Fitting a minibinder to a bacterial adenylate cyclase

A lysine stood out at this site, a positive charge on a stretch of strands otherwise rich in leucine and phenylalanine. It belonged to the target, an adenylate cyclase sequence from Bacteroidota, and the binder set against it was an 86-residue minibinder. All structures and outcomes here were computed by structure prediction, and none was measured in an assay.

The target sequence: MYLIFLIYRKMIEIERKFLIHNLDFLKTIECEKATISQGYLFEDQGKSLRVRVKNTEAFLTLKFGDEAIVREEFEVSISLLYGKCLLEKCAKVLEKDRYTVHIEDLSWEIDVFKGTLFGLCLAEVELKDPTQVIEIPPWVGEEVTQNPDYLNINLIKRL

The starting binder: NEFEGEFDIVLQPHPSEDNGEARLIRIAFRYDDDGRATEALVDVYRIDLFGDPDDRELLSTEVMSMSELVDHLGDPLREHQAEAAQ

Structure prediction before any mutation:
Amino acid sequence: MYLIFLIYRKMIEIERKFLIHNLDFLKTIECEKATISQGYLFEDQGKSLRVRVKNTEAFLTLKFGDEAIVREEFEVSISLLYGKCLLEKCAKVLEKDRYTVHIEDLSWEIDVFKGTLFGLCLAEVELKDPTQVIEIPPWVGEEVTQNPDYLNINLIKRL
Amino acid sequence: NEFEGEFDIVLQPHPSEDNGEARLIRIAFRYDDDGRATEALVDVYRIDLFGDPDDRELLSTEVMSMSELVDHLGDPLREHQAEAAQ
Repeated sequence: MYLIFLIYRKMIEIERKFLIHNLDFLKTIECEKATISQGYLFEDQGKSLRVRVKNTEAFLTLKFGDEAIVREEFEVSISLLYGKCLLEKCAKVLEKDRYTVHIEDLSWEIDVFKGTLFGLCLAEVELKDPTQVIEIPPWVGEEVTQNPDYLNINLIKRL
Repeated sequence: NEFEGEFDIVLQPHPSEDNGEARLIRIAFRYDDDGRATEALVDVYRIDLFGDPDDRELLSTEVMSMSELVDHLGDPLREHQAEAAQ
């Protein structure tokens, strides 16, 4: 077996997830927008391989660990052509717009789902520590961090 | 089904070993009738980042399950991260 040296972005993903019922706040804050199409090439027992096209870039993401809490991930850039080809093989493709909002030292990601998931909006905030206390913005609704219905793999089942 | 839709991933060397040599991993998937990838054909090449792209040396060829592929790509990441934390 050959030793492979990788240049990659490894993250310990610690995040909290919330429902959003009203998007009017986006009209009054500065944010970055991305269009995302994604699908799973493989998912089983805490391992997954996801392809994502984000604007004009494409990525493969490997994830390991429990679905509801801290997960290890590896992400590698691939060509847009390859990403689109891999997406065409996916039976179900999740489509969303992602708005990124920076509040103090926190990065919030607001996902506005399209297609058959239209009407669903979720906010996620990346934390440095699972016990980090954060100020909840007024536009955030019910926390759903521990609700498996809002895991991407389960959202894809609704398509 | 045959292996389809081959694509390449170029992996940069560890910064301490940057001599222009890199690994190119060519992956093709075999799919079931539901569009799920079940197996991967994985070719690993040594390449020179600054040389002729056709001048590559095949280091290994393996057929593996998708679970094995995910583990195989992840193992070097875990080893590298553990060393950096010390």

In the starting model, the binder's helix lay across the target's strands. Binder M66, S67 and V70 gathered around target F42, and binder L73 rested on target L62. The lysine, K47, took a hydrogen bond from binder S67 and a salt bridge from binder D71. The binder's strands added F7 and F29, which reached hydrophobic side chains on the target's strands and helix. A script chose the changes, making each mutant from the best design so far.

The P13E and F29G mutant, set against the starting design, was a weaker predicted binder. It gave no reliable pose, so its contacts could not be read. Binder P13, in a loop, had made no lasting contact, whereas F29, on the second strand, had nestled against target L41, L49 and L86. Glycine has no side chain to cover those leucines and tends to destabilize strands. That made F29G the likelier cause, though the changes were not tested apart.

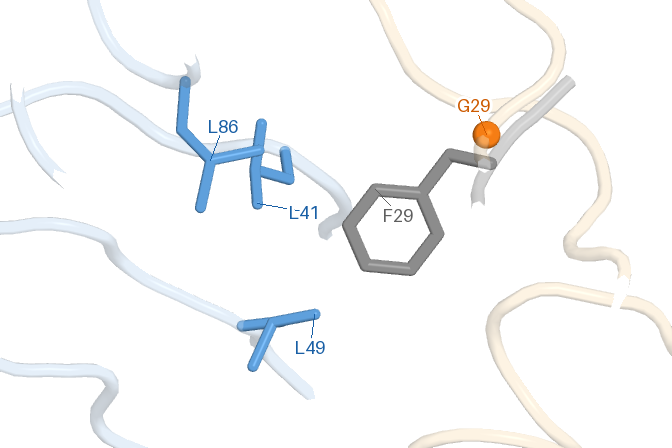
F29G beside target L41, L49 and L86, with the old side chain in gray, the new one in orange and target residues in blue. These views use one predicted model apiece and draw its polar contacts as dashes; a bond that most other predictions lack is treated as absent in the text.

With P76S in place, the binder was predicted to far outperform the starting design. Neither proline nor serine at this helix position held a steady contact with the target. Elsewhere, binder M66 gained packing against target L41, V70 against target L49, and D71 against K47. Binder A37 lost its backbone hydrogen bond to L41, and binder R78 left target F64. Proline cannot donate the backbone hydrogen bond a helix relies on, so removing it may have let the helix settle better. P76S was carried forward.

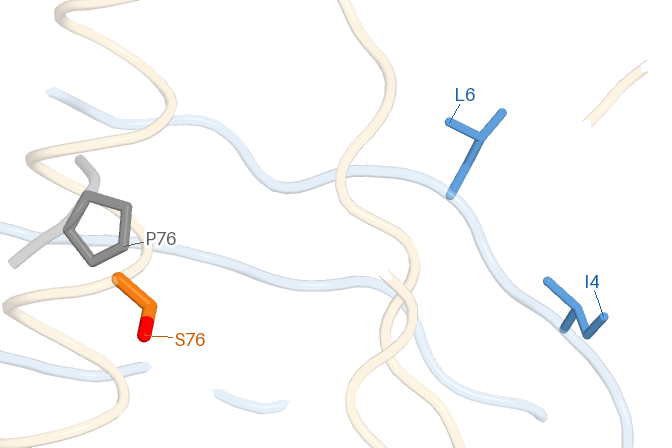
P76S with target I4 and L6.

Next came H72F, which was predicted to bind about as strongly as the best design so far. This helix position had no stable contact as either histidine or phenylalanine. Binder Q12 picked up target I4, and binder L24 and I47 picked up target Y2, while a backbone hydrogen bond from binder E6 to target Y82 disappeared. The reshuffling brought no clear benefit, and the change was not kept.

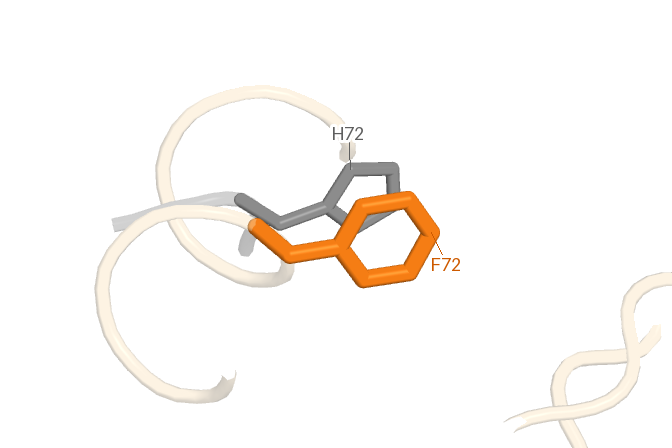
H72F, with no target residue near enough to draw.

The D8L mutant was a weaker predicted binder than the best design so far. On the binder's first strand, D8 had only grazed target Y2, L3 and I4. Leucine made firmer contact with Y2, but neighboring binder I9 lost its hold on target V76. A contact with the target's N-terminal end may have been a poor trade for one with its strands.

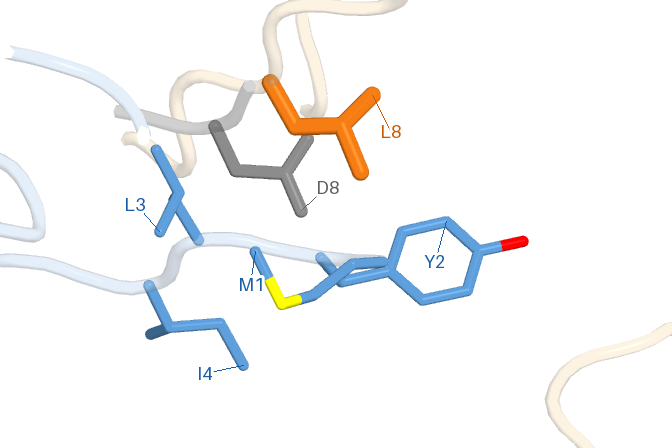
D8L with target M1, Y2, L3 and I4.

With D8V and Q12L together, the binder fell far short of the best design so far in the prediction. Valine leaned on target L3, while loop position 12 had no lasting contact before or after. Binder I9 again came away from target V76, and the hydrogen bond from binder E6 to target Y82 went too. The echo of D8L suggested that a greasy side chain at position 8 pulled the strand out of place, although Q12L could have contributed.

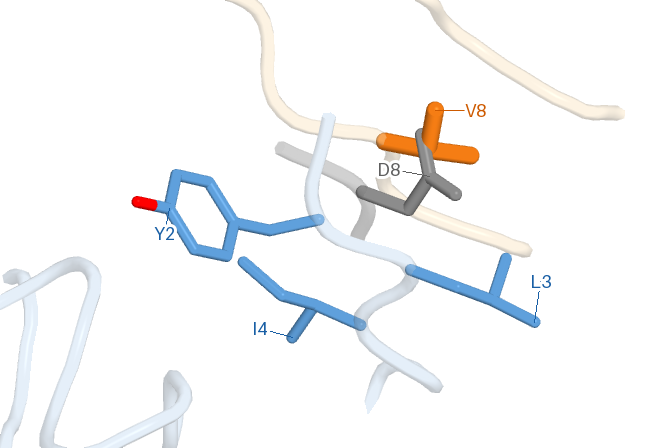
D8V with target Y2, L3 and I4.

The mutant combining M66R and D71E was predicted to bind far more weakly than the best design so far, and no trustworthy pose emerged. In the binder's helix, M66 had lain against target L41 and F42, and D71 had formed the salt bridge with K47. Arginine brought a charge to a hydrophobic spot, and glutamate kept the acid but lengthened its reach. Either could have disturbed the fit.

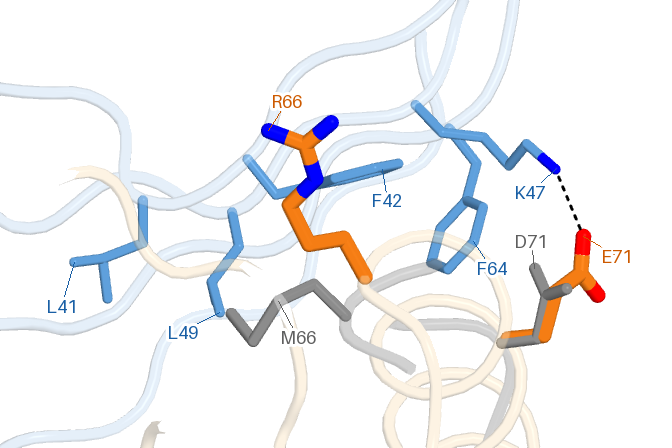
M66R and D71E with target L41, F42, K47, L49 and F64.

The F50L mutant was an equivalent predicted binder to the best design so far. Neither side chain at this binder loop position engaged the target steadily, which presumably left the interface little to respond to. Phenylalanine stayed.

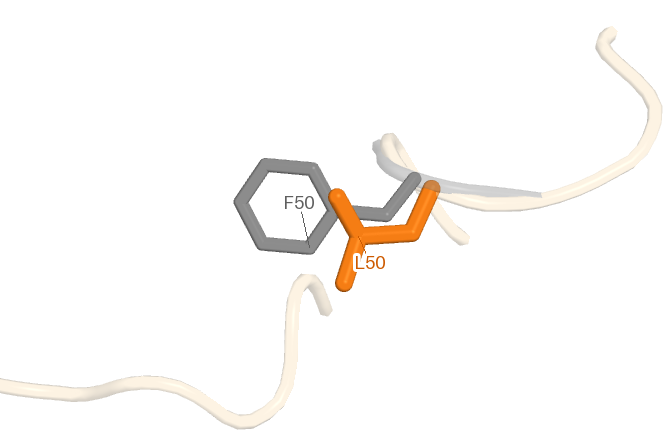
F50L, with the old binder laid onto the new pose and no target residue close enough to show.

With L73M in place, the modelled binder underperformed the best design so far. Methionine still touched target L62, as leucine had. Binder A37 regained its backbone hydrogen bond to target L41, but binder M66 lost L41, V70 lost target L49, and E6 lost its bond to target Y82. This partly reversed the rearrangement seen with P76S, so the longer, more flexible side chain may have seated the helix differently.

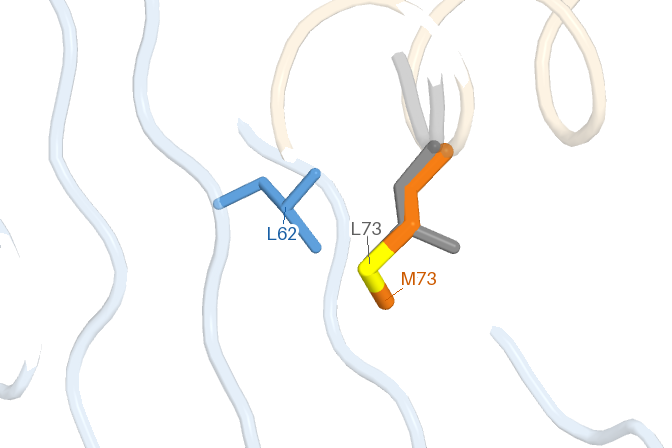
L73M with target L62.

R26H was expected to bind about as well as the best design so far. Arginine, on the binder's second strand, had just brushed target Y2, and histidine made no regular contact. Binder E6 lost its bond to target Y82 and binder V70 slipped off target L49 at no clear cost, suggesting that neither contact was essential. The change was left behind.

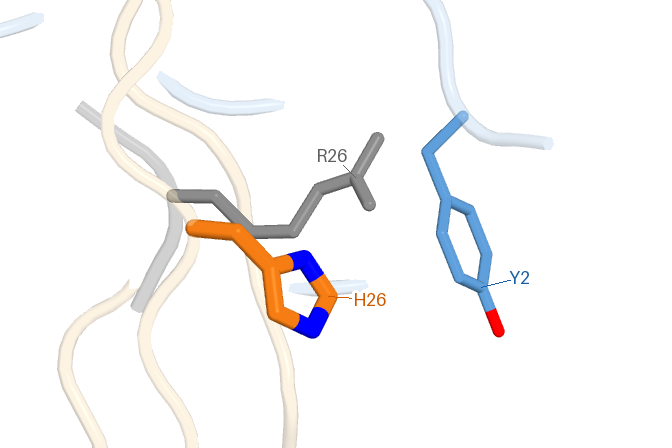
R26H with target Y2.

The M66Y mutant was a much weaker predicted binder than the best design so far. Tyrosine met the same target residues as methionine, L41 and F42, yet binder D71 lost its packing against K47. A rigid ring with a polar tip may have fitted less well than a pliable, nonpolar chain. That reading also suited the earlier result with arginine here.

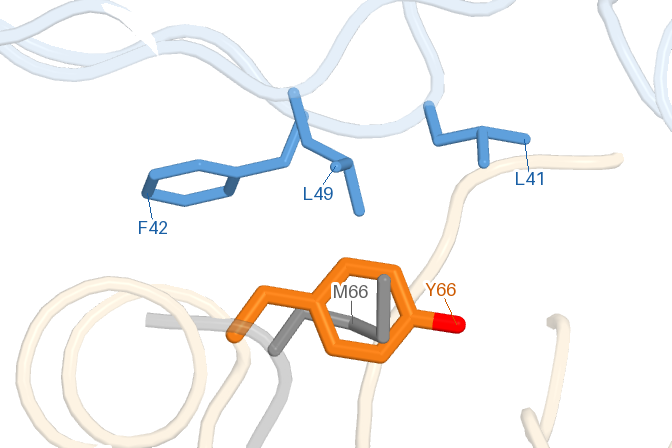
M66Y with target L41, F42 and L49.

With L24Y in place, the binder was predicted to underperform the best design so far. Leucine, on the second strand, had stayed clear of any steady contact, while tyrosine reached target M1. The bond from binder E6 to target Y82 was lost, but it had also vanished in neutral mutants, so the contacts did not explain the decline.

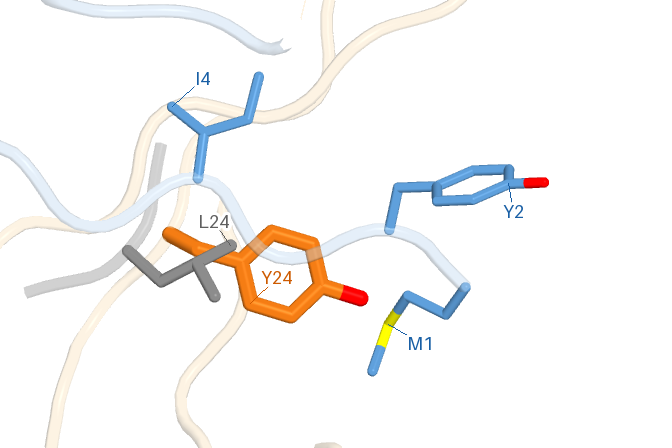
L24Y with target M1, Y2 and I4.

Then came F7A, which was predicted to bind more strongly than the best design so far. On the binder's first strand, phenylalanine had pressed against target L60, I78 and Y82, whereas alanine only skimmed those residues and L86. Its binder neighbors E6 and D8 now both lay against Y82, although E6 lost its backbone hydrogen bond there and binder V70 lost target L49. The ring may have been too bulky, keeping the rest of the strand from settling on the target's helix. F7A joined P76S.

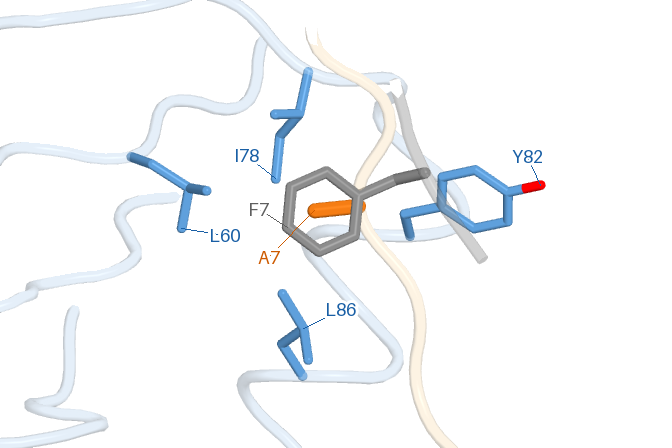
F7A with target L60, I78, Y82 and L86.

The L49I and G74N mutant was a far weaker predicted binder than the best design so far, with no dependable pose. Binder L49, in a loop, had lightly touched target M1 and Y2. Binder G74, in the helix, had sat just within reach of target L62, F64 and F74. Asparagine may have wedged a polar group into a tight hydrophobic space, but its effect could not be separated from that of L49I.

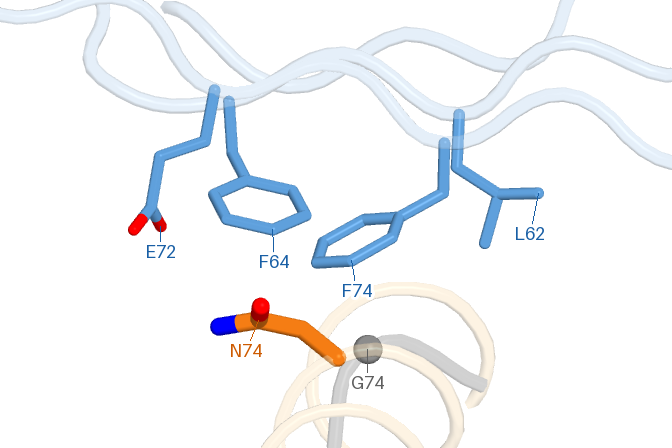
G74N with target L62, F64, E72 and F74.

With D8S and Q81L in place, the binder was predicted to outperform the best design so far. Binder D8 had rested on target Y82, and serine made only glancing contact with target S77 and I78. In the binder's helix, Q81 had hardly reached target Y8, while leucine settled against target R9 and F74. Leucine suits both an aromatic ring and the hydrocarbon stem of arginine, and small, polar serine avoided the greasiness of the earlier changes at position 8. Neither was tested alone, and both were kept.

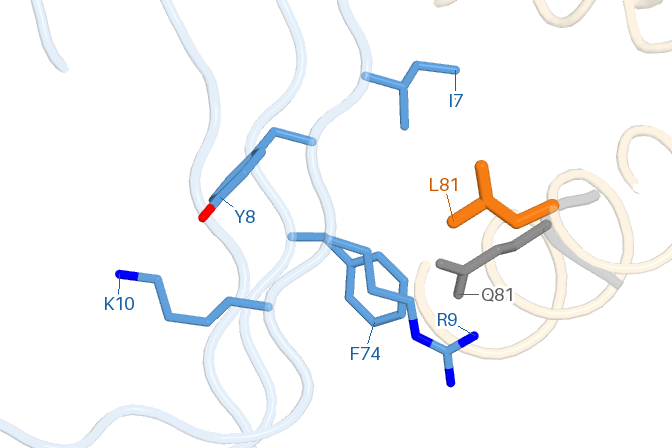
Q81L with target I7, Y8, R9, K10 and F74.

The mutant carrying G35Q and L73F was predicted to bind far more weakly than the best design so far. In a binder loop, glycine had grazed target K89, and glutamine grazed K89 and A91. Phenylalanine at 73 kept the contact with target L62, but binder S67 lost its backbone hydrogen bond to K47. As with methionine, a different shape at 73 may have shifted the helix, though losing the loop's glycine could also have mattered.

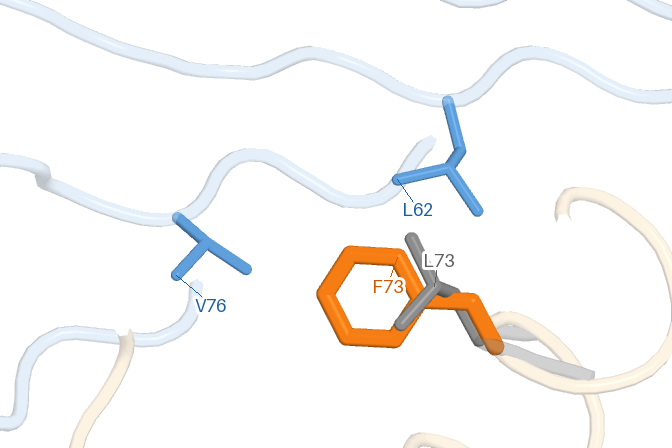
L73F with target L62 and V76.

The best design overall carried F7A, D8S, P76S and Q81L. It had a confidently modelled interface and was predicted to bind far better than the start.

Its sequence: NEFEGEASIVLQPHPSEDNGEARLIRIAFRYDDDGRATEALVDVYRIDLFGDPDDRELLSTEVMSMSELVDHLGDSLREHLAEAAQ

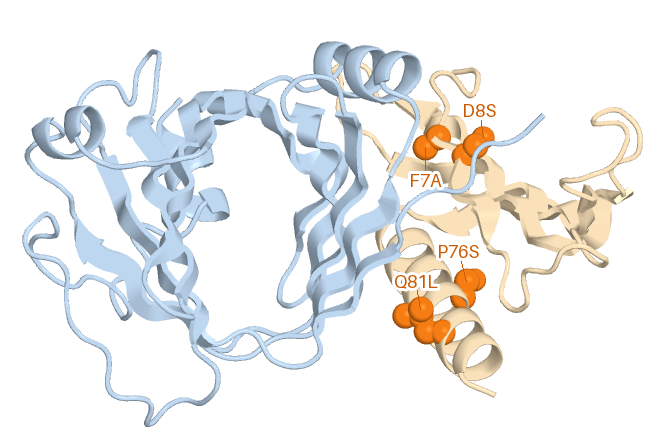
The final complex, with the target in pale blue, the binder in pale orange and the side chains that differ from the start as orange spheres.

Taken together, the predictions favored a helix free of proline at 76, lying closely along the target's hydrophobic strands. Its binding face used methionine at 66 against target L41 and F42, valine at 70 against F42 and F64, and leucines at 73, 77 and 81 over the surface formed by L62, F74 and V76. Binder S67 and D71 supplied a hydroxyl and an acid for K47, and binder R78 paired with target E72 despite the like charge of target R9 nearby. Of these, 67, 70, 77 and 78 were never varied.

Away from the helix, the favored design kept binder F29 on target L41 and L86, I9 on target V76, and E4 and Y31 on target K89. It had a small side chain at 7 and a small polar one at 8. The predictions argued against greasy residues at 8, replacing M66 or L73 with the side chains tried, and adding bulk that reached the target's N-terminal end. With less certainty, since those changes came in pairs, they also favored keeping the ring at 29 and the glycine at 74.